# A helical minibinder against a bacterial DUF4160 protein

The target is a bacterial protein containing a DUF4160 domain, and the sequence shown may be only one domain of it. The binder has 90 residues and presents two helices and the loop between them.

Target sequence: MPVILIVGPYRFFFYSNEGNPVKAPHIHVRSQDGEAKISLVEPYGVLLNAGFSAQELRKICKLVQEKRDILKGAYHDYFA

Starting binder: DHKTIIIIIIIIIIITKMKIIKKKIKKLQKIIKKIEKEIMKIIHDEDEEKRKKKKKLFRQLMYYYQQLSKLMDKLDDLKNMLKNIIKKNQ

A model of the two together, with the target as the first chain:
Amino acid sequence: MPVILIVGPYRFFFYSNEGNPVKAPHIHVRSQDGEAKISLVEPYGVLLNAGFSAQELRKICKLVQEKRDILKGAYHDYFA
Amino acid sequence: DHKTIIIIIIIIIIITKMKIIKKKIKKLQKIIKKIEKEIMKIIHDEDEEKRKKKKKLFRQLMYYYQQLSKLMDKLDDLKNMLKNIIKKNQ
């Protein structure tokens, strides 16, 4: 499971088994409070949430938006 | 007494290890930031030379983030260890 970004308590990563077949670009995020799956393409938003509050998800989605280019680039490089 | 001296020595060793790990974390964060800047310079370039360069940079980025994640886990383990020792001996 490669970690590709760390911001505060949040670790953003890929699961290696999700690239066969390749799906729409997404990123997983984990902290002590939970784990979520976030879309990197439209429609943007949370694809799956386990344990994060709505307030935390808003923070996470804002971070993903700020880092979208590098996260999408990493996704395409890893799963190409 | 001997038990008290041993506990103090253990606490000093843990604190020293934590300081070393924190310095390594700061070093890794600087390296990561440089790599991210290089990626962003060419993030939208699509020619073959730049695609190969991006691939190398992303592999480096993943490597250093993995090392950072391991150090952060080790630091958390040391923090918990210190917390438990202090509570057990109060």
């Amino acid at each position: 499971m490669p970690v590709i970004l760390i911001v505060g308590p949040y670790r953003f990563f890929f699961y290696s088994n999700e690239g066969n077949p390749v799906k729409a670009p997404h990123i997983h995020v984990r902290s002590q409070d939970g784990e979520a799956k976030i879309s990197l393409v439209e429609p943007y938003g949370v694809l799956l949430n386990a344990g994060f509050s709505a307030q935390e998800l808003r923070k996470i989605c804002k971070l993903v938006q700020e880092k979208r280019d590098i996260l999408k680039g990493a996704y395409h490089d890893y799963f190409a | 007494d001997h038990k008290t001296i041993i506990i103090i020595i253990i606490i000093i060793i843990i604190i020293t290890k934590m300081k070393i790990i924190k310095k390594k974390i700061k070093k890794l964060q600087k390296i990561i930031k440089k790599i991210e800047k290089e990626i962003m310079k060419i993030i939208h370039d699509e020619d073959e030379e730049k695609r190969k360069k991006k691939k190398k940079l992303f592999r480096q980025l993943m490597y250093y983030y993995q090392q950072l994640s391991k150090l952060m886990d080790k630091l958390d383990d040391l923090k918990n260890m210190l917390k438990n020792i202090i509570k057990k001996n109060q």

The site has two main parts. The target's N-terminal segment and strands offer the nonpolar P2, V3, I4, L5 and I6, with R11 and the loop residue Q32 nearby. A helical stretch offers I70, G73, A74 and Y78, together with the acidic D69 and D77.

All structures and binding changes here come from computation, not experiment. Each mutant is made from the working design, the best so far, and compared with it. Edited positions always belong to the binder.

## Mutant 1

Changing M to D at position 40, F to Q at 58, Y to I at 65 and D to W at 73 gives a mutant flagged as probably far looser than the working design. It has no reliable modelled pose.

Beforehand, binder F58 covers target G73, A74 and D77, Y65 lies along target V3 to I6, and D73 forms a salt bridge with target R11. M40 only grazes target D69 and I70. Losing both rings and a charge pair plausibly strips the interface, though no single edit can be blamed.

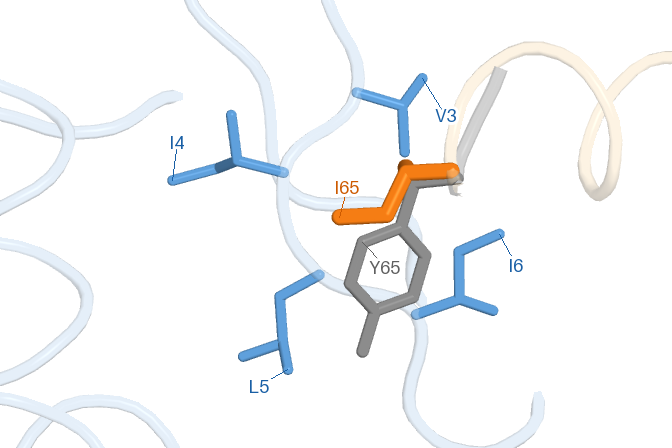
Y to I at position 65, laid onto the earlier pose by target V3, I4, L5 and I6, with the old side chain gray, the new one orange and target residues blue. Here and below, any dashes link polar atoms that lie close in one sampled model; a bond that most other predictions lack is treated as absent in the text.

## Mutant 2

Under H to I at position 44 and K to R at 55, predicted affinity falls steeply, and the binder's placement becomes uncertain.

The binder's loop residue H44 donates a hydrogen bond to target D69, which isoleucine's side chain cannot do. K55 rests against target D77, and arginine keeps its charge. The old contacts do not readily explain so large a drop.

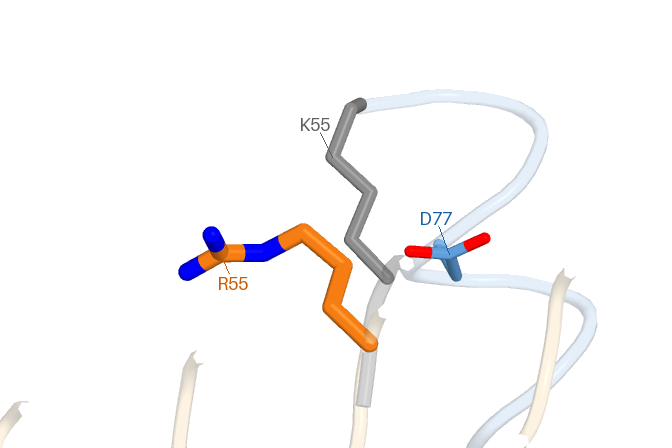
K to R at position 55, beside target D77.

## Mutant 3

E to G at position 36, F to I at 58, L to F at 68 and M to S at 72 leave the predicted hold far looser, with no dependable pose.

In the working design, binder E36 meets target I70, F58 covers the target helix, and L68 and M72 share target I6. Three edits shrink a side chain and the fourth adds a ring, so gaps and crowding may both contribute.

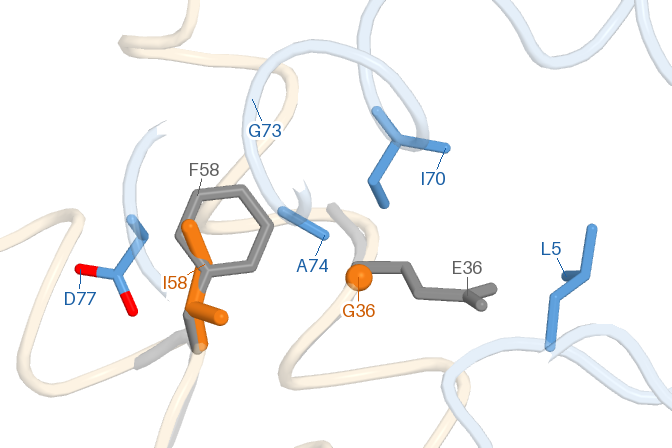
F to I at position 58 and E to G at 36, laid onto the earlier pose near target I70, G73, A74 and D77.

## Mutant 4

With K to P at position 55, Y to L at 65, S to A at 69 and M to L at 72, the prediction is much weaker binding. No convincing complex emerges.

Proline replaces the binder's contact with target D77 and tends to disrupt a helix. Alanine lacks the hydroxyl that S69 offers target R11. The leucines remain nonpolar but may not reach as far across the target strand as Y65 and M72.

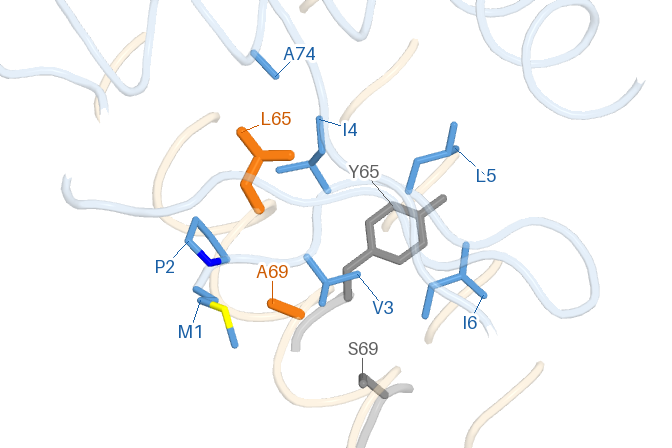
Y to L at position 65 and S to A at 69, laid onto the earlier pose near target V3, I4, L5 and I6.

## Mutant 5

Under F to Y at position 58, L to F at 61, S to D at 69 and M to E at 72, computed affinity drops sharply and the pose is unresolved.

Binder F58 lies over the small target residues G73 and A74, where an extra hydroxyl may not fit, while L61 only brushes target I4 and I70. Aspartate at 69 could in principle pair with target R11, but glutamate at 72 brings a charge to the nonpolar target I6.

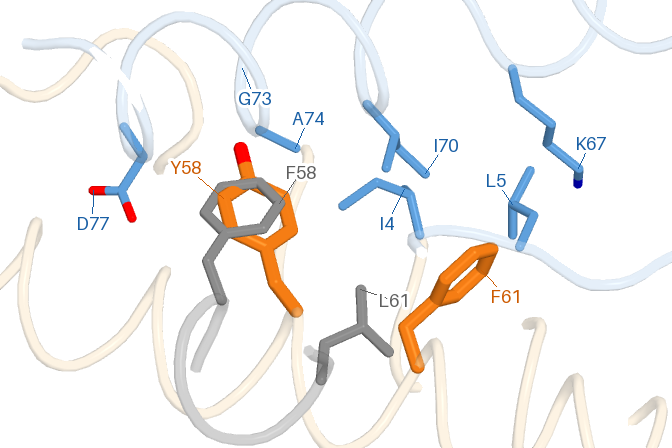
F to Y at position 58 and L to F at 61, near target I4, I70, G73, A74 and D77.

## Mutant 6

E to W at position 36, I to T at 43, Y to F at 65 and L to K at 68 make the modelled grip far weaker, without a trustworthy pose.

These binder positions originally touch target I70, D69, the V3 to I6 stretch and I6, respectively. Phenylalanine preserves the ring at 65, so tryptophan's bulk or lysine's charge beside nonpolar surface may matter more. The effects cannot be separated.

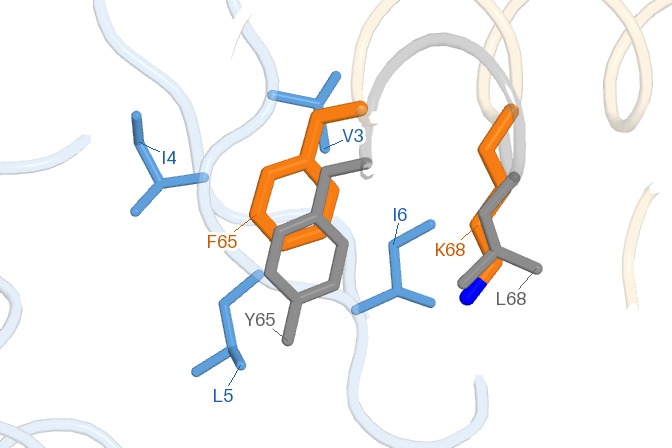
Y to F at position 65 and L to K at 68, beside target V3, I4, L5 and I6.

## Mutant 7

L to V at position 68 is flagged as probably tighter, and this mutant becomes the working design.

Valine touches target I6 just as leucine does. The smaller side chain may fit more comfortably, but the contacts do not explain the gain. Binder H44 also loses its hydrogen bond to target D69 in this model, which suggests that the bond is dispensable.

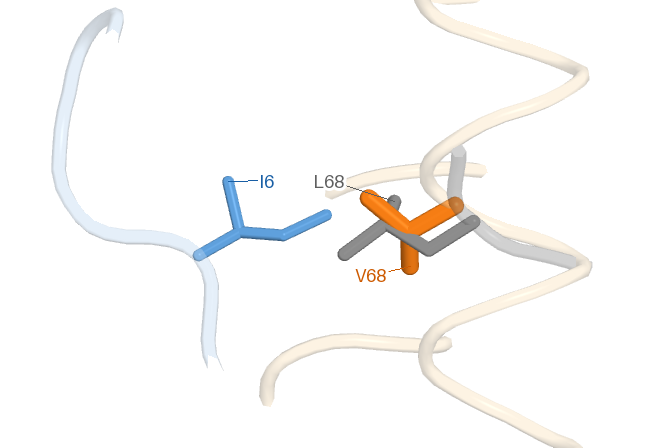
L to V at position 68, against target I6.

## Mutant 8

Under I to V at position 39, M to P at 62, M to E at 72 and D to E at 76, expected affinity plunges, and no pose is credible.

Binder M62 lies against target P2 and I4, so proline there both shortens a contacting side chain and threatens the second helix. Glutamate again replaces M72 beside target I6. These seem likelier causes than the mild edits to I39 and D76, which only skim the target.

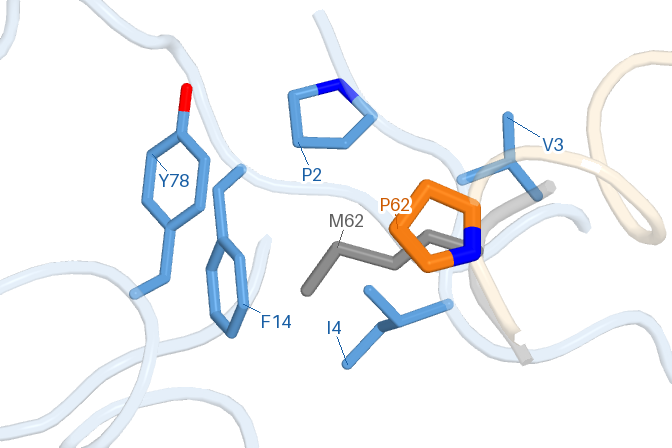
M to P at position 62, laid onto the earlier pose near target P2, I4 and Y78.

## Mutant 9

I to V at position 43, K to E at 55, S to I at 69 and D to E at 73 leave the predicted hold much looser. The binder cannot be placed with confidence.

Isoleucine at 69 lacks serine's hydroxyl for target R11, and glutamate at 55 faces the like-charged target D77. The other edits are subtler, trimming the contact with target D69 and lengthening the acid that pairs with R11.

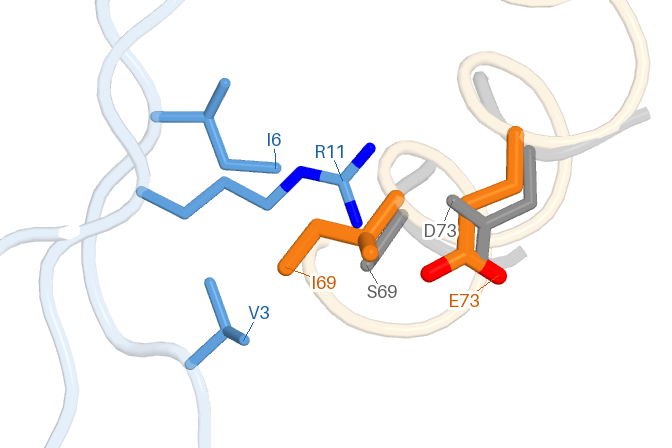
S to I at position 69 and D to E at 73, laid onto the earlier pose near target V3, I6 and R11.

## Mutant 10

Combining E to Y at position 36 with I to N at 43 is predicted to weaken binding greatly, leaving the pose in doubt.

Binder E36 and I43 sit against target I70 and D69, respectively. As in mutant 6, a large ring at 36 arrives with a polar residue at 43, so either crowding or the loss of nonpolar contact could be responsible.

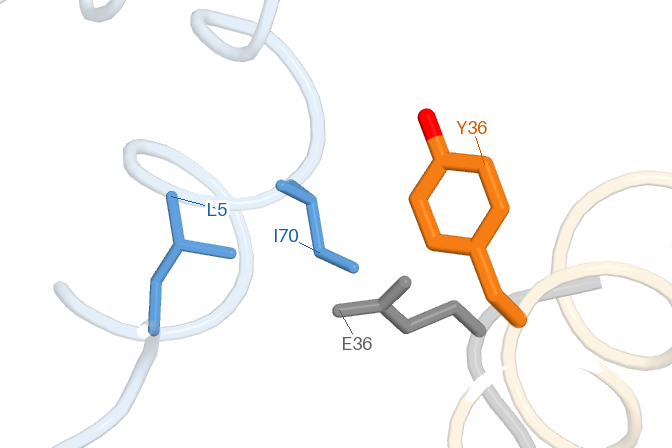
E to Y at position 36, near target L5 and I70.

## Mutant 11

Under K to E at position 55 and D to F at 73, modelled affinity falls a long way, and no reliable arrangement is found.

Both edits work against the target's charges. Glutamate puts an acid where binder K55 meets target D77, and phenylalanine cannot keep the salt bridge to target R11. Their shares of the loss are unknown.

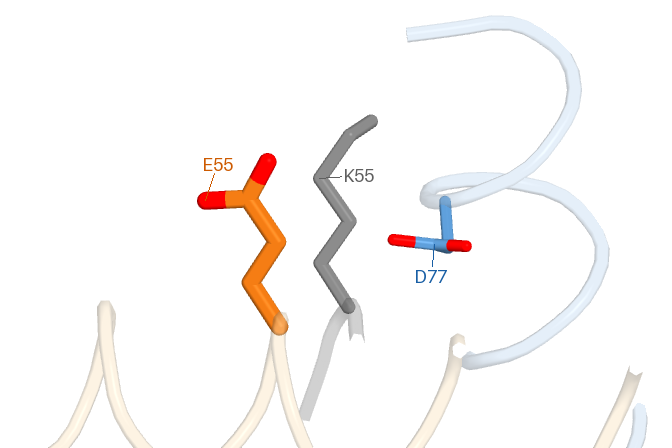
K to E at position 55, beside target D77.

## Mutant 12

E to L at position 36 and D to Y at 76 leave the predicted hold tighter. Both are carried forward.

Leucine keeps the binder's contact with target I70 and is a better chemical match for it than glutamate. Where D76 only grazes target R11 and Q32, tyrosine settles against Q32. Either change, or both, may supply the gain.

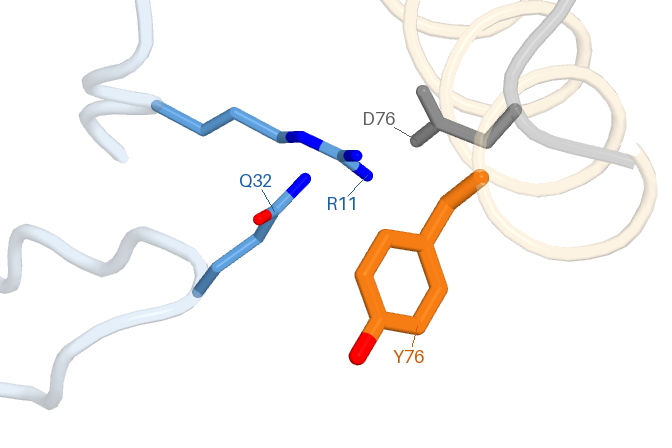
D to Y at position 76, near target R11 and Q32.

## Mutant 13

E to D at position 46 is probably indistinguishable from the working design in computed binding, and is not kept.

Neither residue makes lasting contact with the target from this binder loop position, and the charge is unchanged, which fits the neutral result.

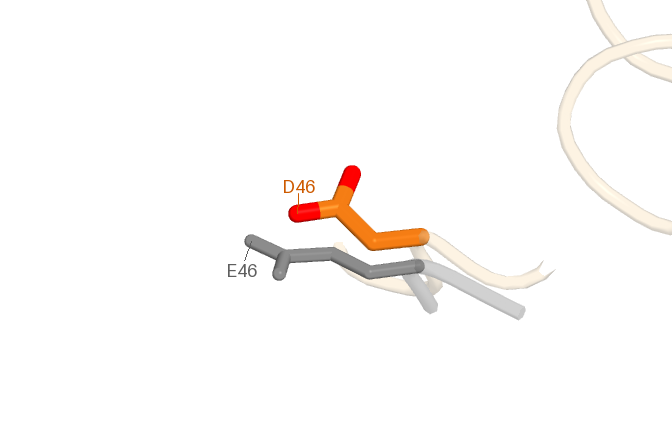
E to D at position 46, with no target residue close enough to be drawn.

## Mutant 14

Under M to Y at position 62, V to Q at 68, N to R at 84 and K to E at 88, predicted affinity rises. All four edits enter the working design.

Binder M62 touches target P2 and I4, whereas tyrosine keeps I4 and adds a hydrogen bond to target D77. Binder K55 now forms a salt bridge with the same aspartate. Glutamine at 68 still meets target I6, and positions 84 and 88 make no sustained target contact. The new pairing around D77 is an appealing explanation, but no mutant isolates it.

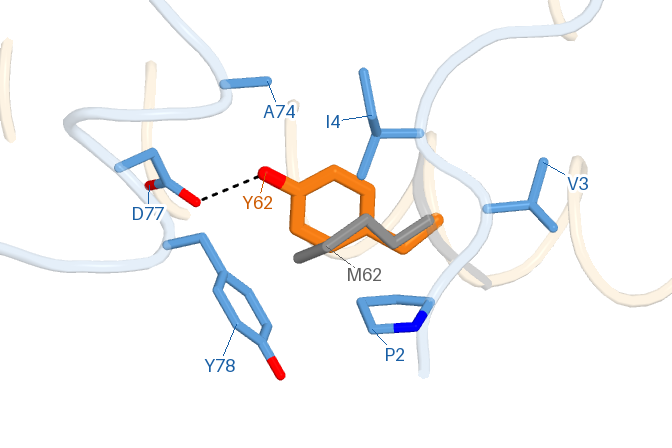
M to Y at position 62, near target P2, I4, D77 and Y78.

## Mutant 15

L to M at position 61 and Q to S at 66 loosen the predicted hold, so neither is kept.

Binder Q66 lies against target P2 and V3 and hydrogen-bonds to the V3 backbone. The shorter serine loses these contacts. Position 61 stays marginal, brushing target I4 as leucine and both I4 and I70 as methionine, so the loss of glutamine is the likelier cause.

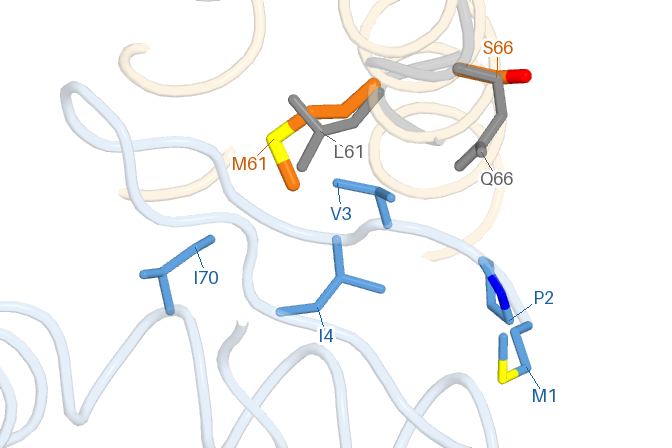
Q to S at position 66 and L to M at 61, near target P2, V3, I4 and I70.

## Mutant 16

With I to V at position 39 and K to Q at 55, predicted binding is about the same, and the working design stands.

Valine retains the contact with target I70. Glutamine gives up the salt bridge and only grazes target D77, while binder H44 gains contact with target D69. The salt bridge therefore seems inessential, unless the other changes offset its loss.

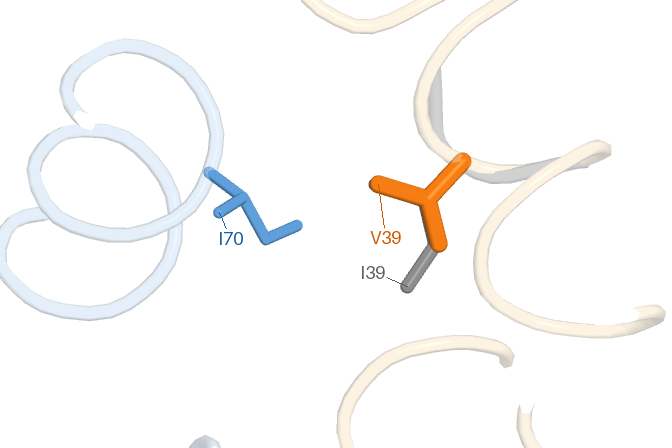
I to V at position 39, against target I70.

## The final design

The best design is mutant 14, which differs from the start by L36, Y62, Q68, Y76, R84 and E88. It is predicted to bind far better than the starting binder. Its interface is modelled with confidence and includes the hydrogen bond from binder H44 to target D69.

Final binder: DHKTIIIIIIIIIIITKMKIIKKKIKKLQKIIKKILKEIMKIIHDEDEEKRKKKKKLFRQLYYYYQQQSKLMDKLYDLKNMLKRIIKENQ

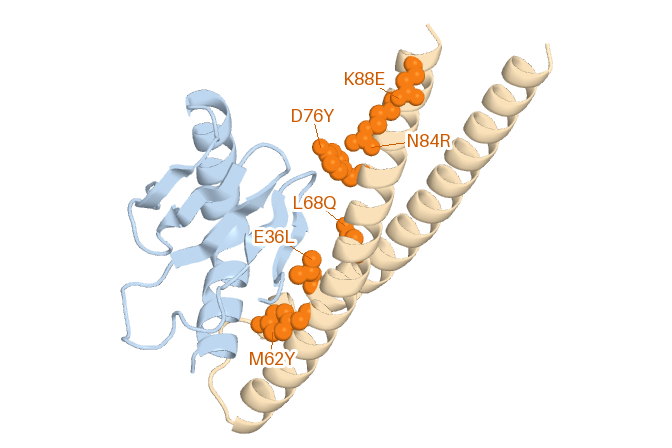
The final complex, with the target pale blue, the binder pale orange and side chains that differ from the start as orange spheres.

## What this target wants from a binder

The predictions favor a broad, mostly nonpolar face with polar partners at its edges. Binder F58 covers the target helix, Y65 spans target V3 to I6, and M72 adjoins target I6. Aliphatic side chains at 36, 39 and 40 surround target I70, with I43 beside target D69. Position 68 accepts valine or glutamine.

Among polar contacts, the models favor Y62 for target D77, Q66 for the target V3 backbone, and S69 and D73 for target R11. Y76 adds contact with target Q32, and position 55 tolerates lysine or glutamine.

The predictions disfavor proline in the second helix, acids at 55 or 72, large rings at 36, a short side chain at 66, and replacing F58, Y65 or the partners of target R11. These warnings come from mutants with several edits, so they apply more firmly to the combinations than to any one substitution.